# Reading an antibody interface with a HigA antidote protein

The target was a bacterial addiction module antidote protein of the HigA family, the antitoxin half of a toxin–antitoxin pair. Its site was a largely helical surface with adjoining loops, where hydrophobic side chains lay beside acidic ones. The binder was an antibody Fv. Every structure and binding outcome here was computed, and none was measured in an assay.

Target sequence: MYSLKRKPTHPGEILKKDFLEPLELTQTALAKELNTTFRTINELMNEKRNISPEMAIKLSRYFGTTVELWLNLQNQYDIHKINAKKSKTLERIKPYCKTHGKAA

Starting design: VH: QITLKESGPTLVKPTQTLTLTCTFSGFSIATTGVTASWIRQPPGKALEWLALILRSDVEINNPSLKSRLTVTKDTSKNQVVLTMTNMDPVDTATYYCARVEGKFIMAYWGQGTLVTVSS VL: DIQMTQSPSSLSTSVGDRVTITCRASQGISNYLAWYQQKPGKAPKLLIYEASKLQSGVASRFSGSGSGTDFTFTISSLQPEDVATYFCQQSARFPWTFGQGTKLEIK

Modelled complex:
């Protein structure tokens, strides 16, 4: 389910704390192995960049995870961020009702 | 001294859902966090890695079992919980939990619990 | 998935002998390899991590070497308490995988 009780961790923090640090892998080394730039990896680690589908594929191939791991982490983070803004437009959307347009 | 203990049913019928708990002693998973792994070993066979739950609560499952496994933490009870759906006799094994440290090192293991799946 | 292949599958030798067990990964795993000892009815015990580093509290007669795809585990002088099954395990890529084990017995 997509209901989260607390702020989910940004996927970049998970990559940093649960992958790079335990493996003693530098951002520069990761950028080289993924055929991407240090700036891209650094921005991801500093939560300035989202994981794209292409990056999710690269990470999945390099670390042996599923692509869905990274995409779901990004989606959970994005959904929480949107919900935290408490958008009035989103809150006004009503659930579909099968009897909508008829007296219940 | 850090110790781990697996607990749960020893006999499960085919199609039922297995729930196992790993209780940690010697540290608080609420305070320090934990990365934990579940591993099983069918009688007389090789170990099979099942799943990992990271300090961040992100779960990584063995793709051979992906839709059947769920790993969660219950920090109030100092436990990590494995749920495995649709059990089959081929799932008969000793199930272990392990605490993972450093460079993905399974440094501390529980004693294991045998789960038999039969009619 | 990375397949881990151990050799030999079983070994019978004498107290005091040097024991060598090999483990080969189907893909390069750098040094992300661990060796475990498992006695009957017991959980695996970590002996070696990062291919060659001795876990705290483990006897110095145990050692490991190798990198990439080919790894070796050695007991320099076999003791009676070393009767067990030995497993290698890679942690370089998910899913983590184990070798089939080498059963070590004393003649």
């Amino acid at each position: 389910m997509y209901s989260l009780k607390r702020k989910p961790t940004h996927p970049g923090e998970i990559l940093k704390k649960d992958f790079l640090e335990p493996l003693e892998l530098t951002q520069t080394a990761l950028a080289k192995e993924l055929n991407t730039t240090f700036r891209t990896i650094n921005e991801l680690m500093n939560e300035k960049r989202n994981i794209s589908p292409e990056m999710a594929i690269k990470l999945s191939r390099y670390f042996g995870t599923t692509v869905e791991l990274w995409l779901n982490l990004q989606n959970q983070y994005d959904i929480h961020k949107i919900n935290a803004k408490k958008s009035k437009t989103l809150e006004r959307i009503k659930p579909y009702c099968k009897t909508h347009g008829k007296a219940a | 001294q850090i110790t781990l203990k697996e607990s749960g049913p020893t006999l499960v019928k085919p199609t039922q859902t297995l729930t196992l708990t790993c209780t940690f002693s010697g540290f608080s998973i609420a305070t320090t966090g934990v990365t934990a792994s579940w591993i099983r070993q069918p009688p007389g066979k090789a170990l099979e890695w099942l799943a990992l739950i990271l300090r961040s609560d992100v779960e990584i499952n063995n793709p051979s079992l992906k839709s059947r496994l769920t790993v969660t933490k219950d920090t109030s009870k100092n436990q990590v919980v494995l749920t495995m759906t649709n059990m089959d006799p081929v799932d008969t094994a000793t199930y272990y939990c392990a605490r993972v440290e450093g460079k993905f090192i399974m440094a501390y293991w529980g004693q294991g619990t045998l789960v038999t799946v039969s009619s | 998935d990375i397949q881990m292949t151990q050799s030999p599958s079983s070994l019978s030798t004498s107290v005091g002998d040097r024991v060598t067990i090999t483990c080969r990964a189907s893909q390069g795993i750098s040094n992300y390899l661990a060796w475990y000892q498992q006695k009957p009815g017991k959980a695996p015990k970590l002996l070696i991590y990062e291919a060659s580093k001795l876990q705290s509290g483990v006897a110095s007669r145990f050692s490991g070497s190798g990198s990439g795809t080919d790894f070796t585990f050695t007991i320099s002088s076999l003791q009676p308490e070393d009767v067990a099954t030995y497993f290698c395990q890679q942690s370089a890529r998910f899913p983590w995988t184990f070798g089939q084990g080498t059963k070590l017995e004393i003649k």

Binder residues carry H: for the heavy chain or L: for the light chain, and unprefixed residues belong to the target. Numbering is sequential along each chain and follows no antibody scheme.

At the start, CDR-H2 lay against Ile14, Asp18, Leu69 and Leu73 and reached Arg6. CDR-H3 and CDR-L1 met the stretch from Pro22 to Glu24, while CDR-L3 touched Phe19 and the region from Arg61 to Thr65. Each round mutated the best design so far, the incumbent, and was judged against it.

## Round 1: H:V58Y + H:F104W

H:Val58 in CDR-H2 rested against Ile14 and Leu73, and H:Phe104 in CDR-H3 against Leu23. With both enlarged, the variant was predicted to bind worse and was dropped. It could not be placed reliably on the target, so crowding was only a guess, and neither mutation could be blamed alone.

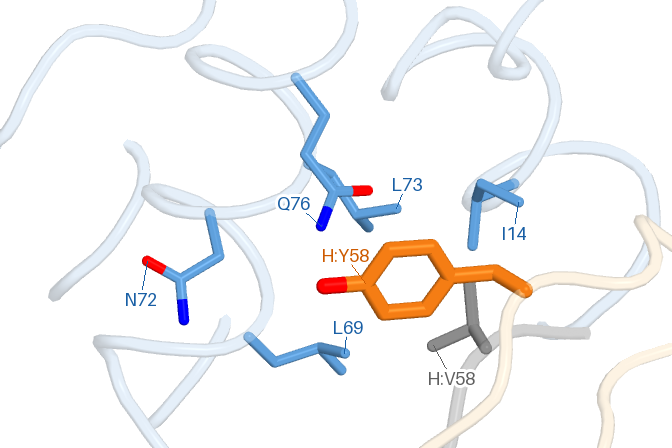
H:V58Y near Ile14, Leu69 and Leu73, with the old side chain in gray, the new one in orange and target residues in blue. Dashes in these pictures mark polar contacts in a single prediction; only those that persist from model to model count as bonds in the text.

## Round 2: H:R55Y

H:Arg55 in CDR-H2 only grazed Asp18. Tyrosine left predicted binding about unchanged, and the incumbent stayed. The ring was just as marginal a neighbour of Asp18, and H:Ser56 lost touch with Ile14. The arginine's charge had apparently contributed little, despite the nearby acid.

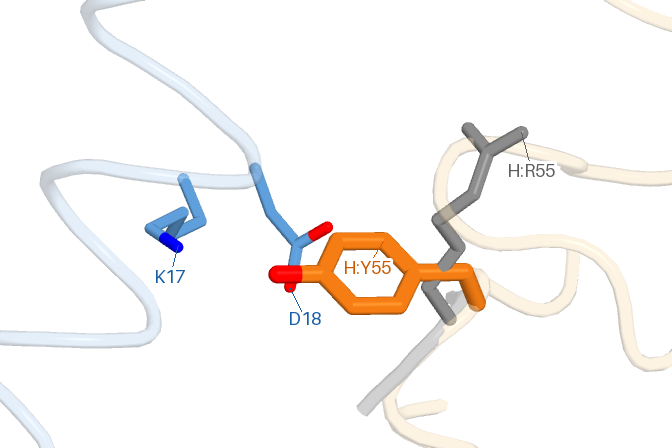
H:R55Y beside Lys17 and Asp18.

## Round 3: H:L54F

H:Leu54, also in CDR-H2, leaned on Asp18. The phenylalanine variant scored above the starting design and became the incumbent. Its ring kept Asp18 and reached Phe19, while H:Phe104 picked up Pro22. The added nonpolar contact probably outweighed the loss of L:Arg93's hydrogen bond to the Arg61 backbone and L:Phe94's contact with Thr65.

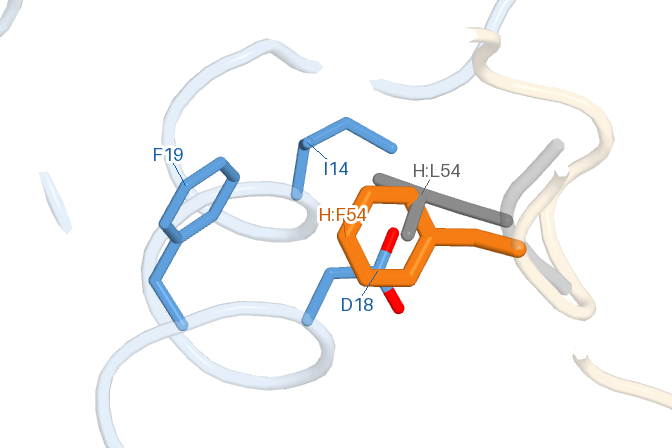
H:L54F with Ile14, Asp18 and Phe19.

## Round 4: H:F104R + L:F94L

H:Phe104 covered Pro22 and Leu23. L:Phe94 in CDR-L3 lay against Phe19 and shared a main-chain hydrogen bond with Phe63. Replacing both greatly reduced predicted binding, and the pair was discarded. No dependable model of the complex emerged. Losing the ring beside Phe19 may have mattered, but this round could not separate the mutations.

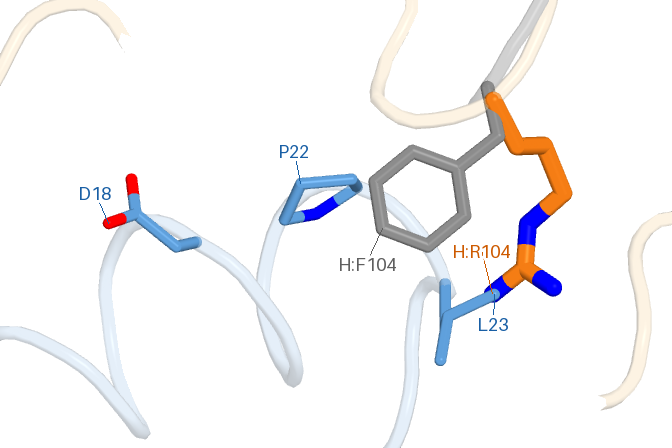
H:F104R overlaid on the earlier design's pose, near Asp18, Pro22 and Leu23.

## Round 5: L:Y32F

L:Tyr32 in CDR-L1 touched Leu23 and hydrogen-bonded to its backbone. Without the hydroxyl, the design was predicted to bind better, and the mutation was carried forward. L:Phe32 gave up the bond but contacted both Pro22 and Leu23. A hydroxyl must shed water to enter an interface, and this particular bond may not have repaid that cost.

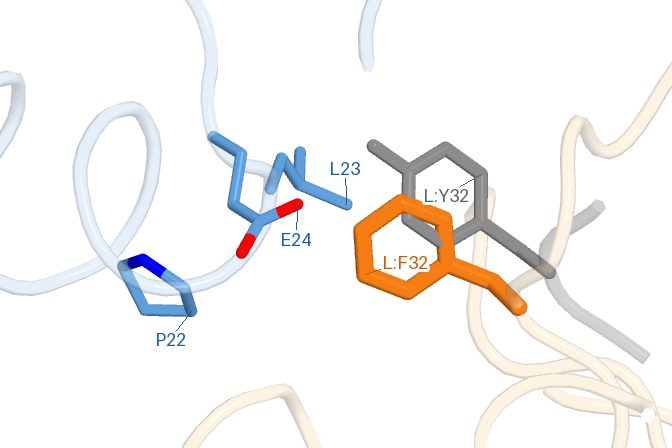
L:Y32F next to Pro22, Leu23 and Glu24.

## Round 6: H:I60Y

H:Ile60 in CDR-H2 nestled against Phe19 and Leu69. Tyrosine scored far below the incumbent and was rejected. It left those partners for Thr65 and Thr66 and hydrogen-bonded to the Gly64 backbone. Meanwhile L:Phe94 gained Thr65 but lost its main-chain bond with Phe63. The larger side chain seemed unable to use isoleucine's hydrophobic niche and disturbed CDR-L3 as well.

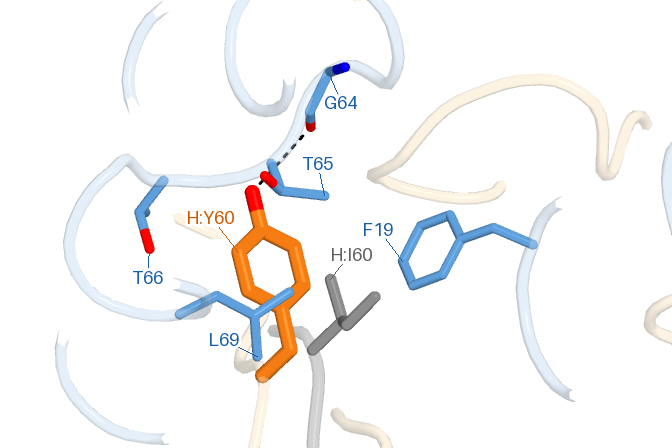
H:I60Y among Phe19, Gly64, Thr65, Thr66 and Leu69.

## Round 7: H:G102K

H:Gly102 in CDR-H3 made only glancing contact with Pro22. The lysine variant scored about level with the incumbent and was not adopted. Lysine merely brushed Pro22 and Glu24, forming no salt bridge. Other shifts may have cancelled out: H:Lys103 gained a main-chain bond with Pro22 and L:Arg93 touched Phe63, but L:Phe32 lost Pro22.

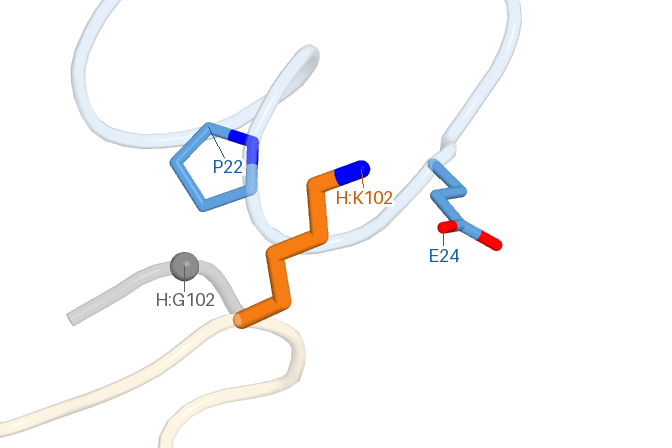
H:G102K near Pro22 and Glu24.

## Round 8: H:G102F + H:K103R

H:Gly102 sat at the fringe of Pro22, whereas H:Lys103 lay along Pro22 and Glu24 and formed a salt bridge with the latter. Predicted binding was sharply reduced, so neither mutation was kept. The Fv docked differently, with H:Phe102 against Phe19, Leu23 and Phe63, and H:Arg103 at Gly64. The new ring may have favored a poorer arrangement, although neither change was tested alone. Conserving the charge did not conserve the salt bridge.

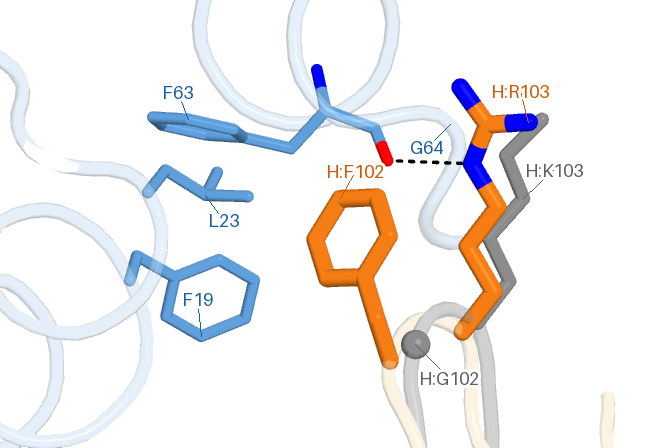
H:G102F + H:K103R near Phe19, Leu23, Phe63 and Gly64, with the old binder overlaid on the new pose.

## Round 9: H:I60M

Methionine replaced H:Ile60, the neighbour of Phe19 and Leu69. This variant was predicted to bind worse, and isoleucine stayed. H:Met60 held Leu69 but exchanged Phe19 for Thr65. Hydrophobicity alone appeared insufficient, with a compact, branched side chain probably fitting better than a long, flexible one.

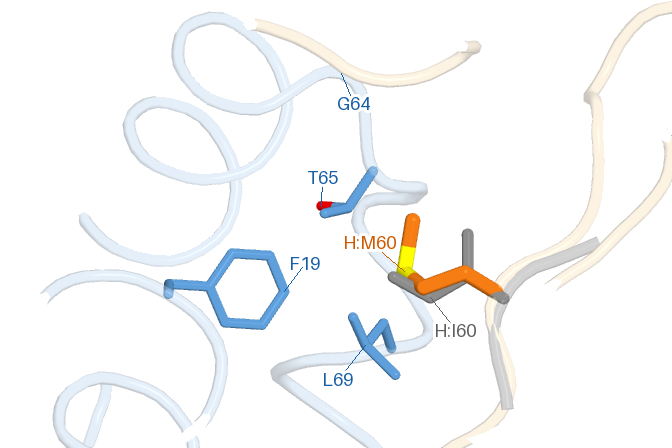
H:I60M with Phe19, Thr65 and Leu69.

## Round 10: L:R93L

In the incumbent, L:Arg93 of CDR-L3 hydrogen-bonded to the backbones of Arg61 and Tyr62. Leucine reduced predicted binding and was set aside. It touched Phe63 and Gly64 but lost those bonds. Carbonyls at the end of a helix often lack partners, which likely made a positively charged donor more useful here than a nonpolar group.

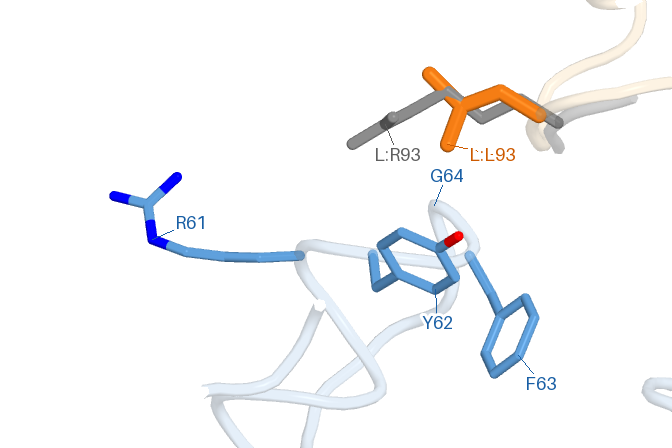
L:R93L alongside Arg61, Tyr62, Phe63 and Gly64.

## Round 11: H:F54W + L:F32L

H:Phe54 contacted Asp18 and Phe19, and L:Phe32 contacted Pro22 and Leu23. The double mutant scored far below the incumbent and went no further. Its placement was too uncertain to reveal contacts. Tryptophan may have been too bulky, but the leucine's share of the loss was unknown.

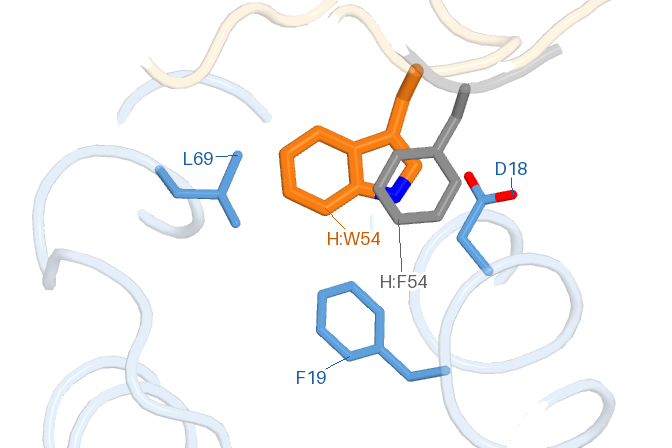
H:F54W near Asp18, Phe19 and Leu69.

## Round 12: H:G102K + H:F104R

Within CDR-H3, H:Gly102 skimmed Pro22 and H:Phe104 rested on Pro22 and Leu23. Predicted binding improved, making this variant the incumbent. H:Arg104 preserved the ring's contacts and added a hydrogen bond to the Asp18 backbone, while H:Lys102 found no consistent partner. L:Arg93 gained Phe63, and H:Ile60 lost Phe19.

Since H:G102K alone had been neutral, the arginine probably drove the gain, though it might have needed the lysine beside it. Arginine can lay its stem on a nonpolar surface while its tip donates hydrogen bonds. The result also shifted suspicion for round 4 toward L:F94L.

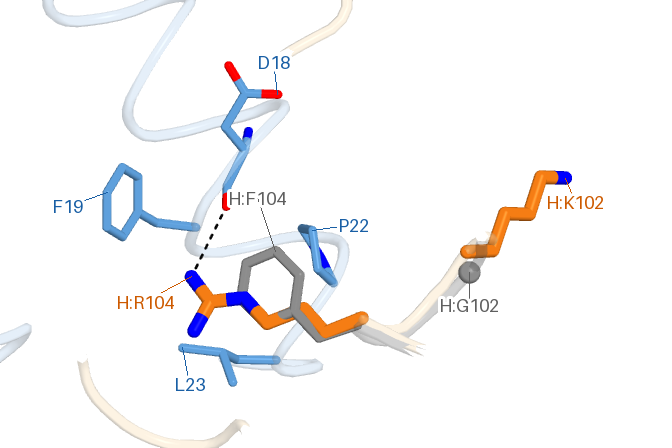
H:G102K + H:F104R with Asp18, Phe19, Pro22 and Leu23.

## Round 13: L:F32M

L:Phe32 still lay over Pro22 and Leu23. With methionine, predicted binding was essentially unchanged, so phenylalanine remained. L:Met32 touched only Leu23, H:Lys103 gained Pro22, and L:Glu50 in CDR-L2 came near the similarly charged Glu24. An aromatic ring seemed dispensable at this position.

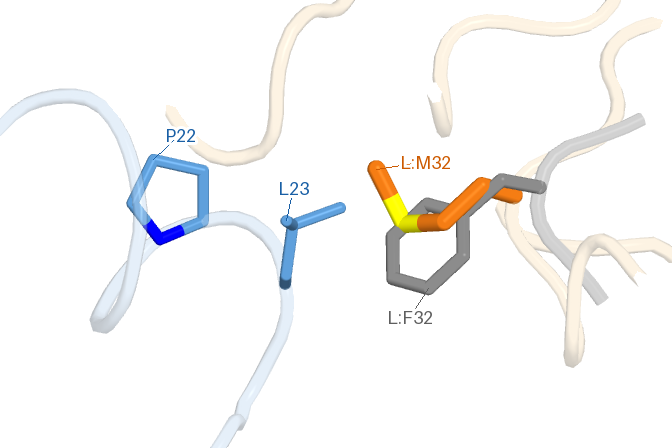
L:F32M beside Pro22 and Leu23.

## Round 14: H:V58I + L:F32Y

H:Val58 touched Ile14, and L:Phe32 touched Pro22 and Leu23. Lengthening the first and restoring the hydroxyl on the second gave a design predicted to bind far worse, which was dropped. There was no trustworthy pose to explain this. Tyrosine had already trailed phenylalanine in round 5, but crowding from the isoleucine could also have contributed.

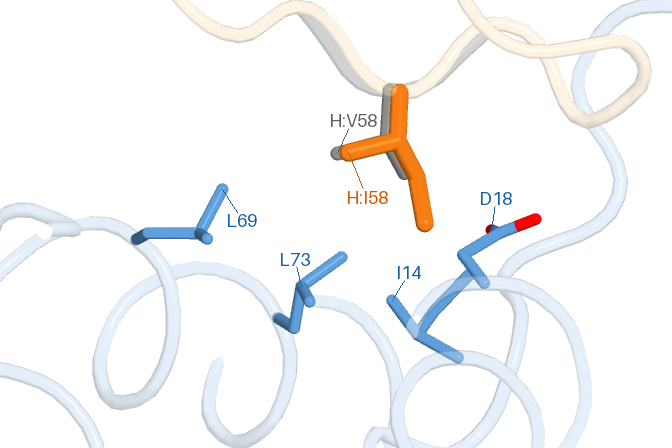
H:V58I superimposed on the earlier design's pose, with Ile14, Asp18, Leu69 and Leu73.

## Round 15: H:I60W + L:F32Y

H:Ile60 sat against Leu69, with L:Phe32 again on Pro22 and Leu23. The incumbent held, as this pair scored far below it. The modelled complex was unreliable. An oversized tryptophan would fit the earlier results at H:Ile60, although the accompanying tyrosine prevented a clean attribution.

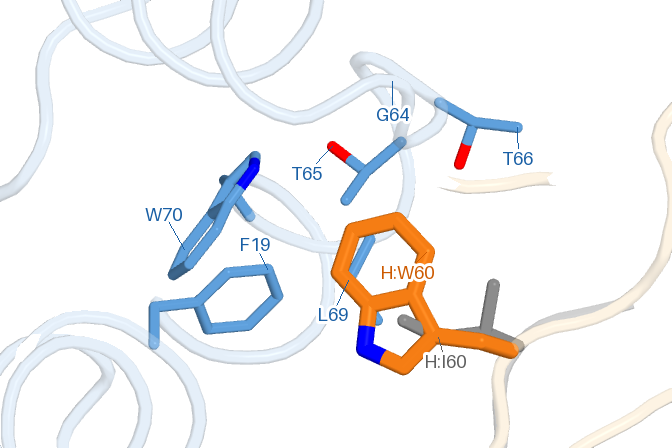
H:I60W placed on the earlier design's pose, near Phe19, Thr65, Leu69 and Trp70.

## Round 16: H:F54R

H:Phe54 spanned Asp18 and Phe19. Arginine greatly reduced predicted binding and was not retained. No well-defined pose showed why. Despite the nearby Asp18, the position may have been too enclosed for a long, charged side chain.

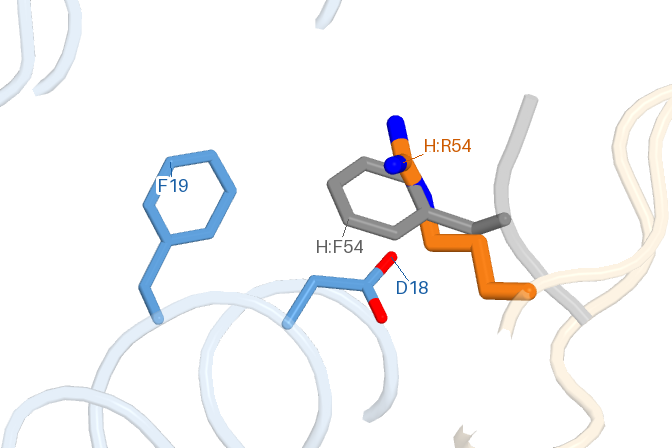
H:F54R next to Asp18 and Phe19.

## Round 17: H:F54L + L:F32R

H:Phe54 lay against Asp18 and Phe19, and L:Phe32 against Pro22 and Leu23. The variant lacking both rings scored above the incumbent and replaced it. L:Arg32 kept Leu23, hydrogen-bonded to the Pro22 backbone and formed a salt bridge with Glu24. H:Leu54 touched only Asp18, but H:Ile60 recovered Phe19. L:Glu50 came close to Glu24, a possible repulsion that the arginine may have softened.

Leucine had trailed phenylalanine in round 3, so L:Arg32 was the likelier source of the gain, though it was not tested alone.

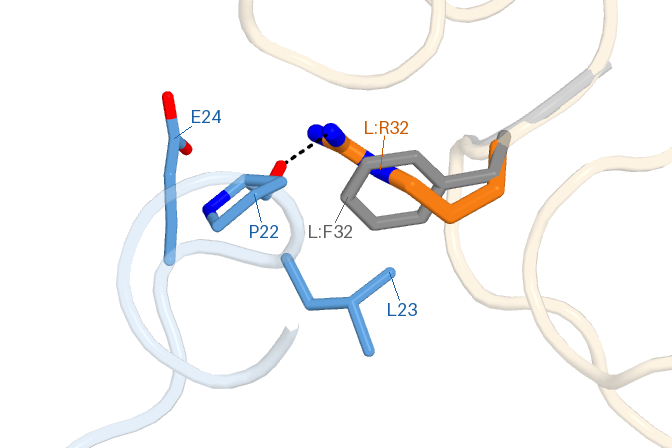
L:F32R with Pro22, Leu23 and Glu24.

## Round 18: H:D57W + H:I60L

H:Asp57 in CDR-H2 had no persistent target contact in the incumbent, while H:Ile60 met Phe19 and Leu69. Predicted binding was much reduced, and both mutations were rejected. H:Trp57 reached Arg6, H:Leu60 retained only Leu69, and L:Arg93 lost its bond to the Tyr62 backbone. Leucine's different branching may have spoiled the fit, but the tryptophan could have been responsible too.

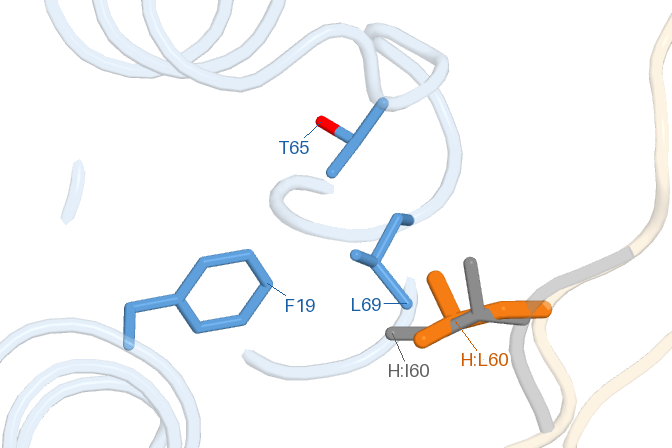
H:I60L among Phe19, Thr65 and Leu69.

## The best design

The round 17 variant finished best. It was predicted to bind far better than the start, and its interface was modelled with confidence. Its net changes were H:G102K + H:F104R + L:Y32R, since H:Leu54 had returned to its starting identity.

Final design: VH: QITLKESGPTLVKPTQTLTLTCTFSGFSIATTGVTASWIRQPPGKALEWLALILRSDVEINNPSLKSRLTVTKDTSKNQVVLTMTNMDPVDTATYYCARVEKKRIMAYWGQGTLVTVSS VL: DIQMTQSPSSLSTSVGDRVTITCRASQGISNRLAWYQQKPGKAPKLLIYEASKLQSGVASRFSGSGSGTDFTFTISSLQPEDVATYFCQQSARFPWTFGQGTKLEIK

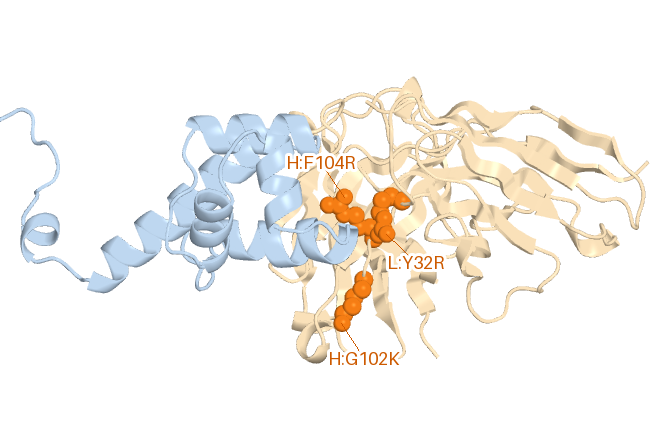
The whole final complex, with the target in pale blue, the binder in pale orange and side chains that differ from the start as orange spheres.

## What this target wants from a binder

The predictions favored closely fitted hydrophobic side chains over Phe19, Leu69 and Leu73. H:Ile60 was the clearest case, as every variant replacing it scored lower. Leucine or phenylalanine suited H:54. H:Val58 and L:Phe94, with its main-chain bond to Phe63, also looked worth keeping, although both were changed only in pairs.

Around that patch, the predictions favored long, positive side chains with specific partners. H:Arg104 and L:Arg32 covered Leu23 while bonding to the target's backbone, L:Arg32 and H:Lys103 paired with Glu24, and L:Arg93 bonded to the helix end at Arg61 and Tyr62. Charge without a firm partner, as at H:55 or H:102, made little difference.

The computed results argued against bulky or flexible replacements for H:Ile60, arginine at H:54 and a nonpolar residue at L:93. More tentatively, they also disfavored enlarging H:Val58 and making CDR-H3 changes that pulled H:103 away from Glu24.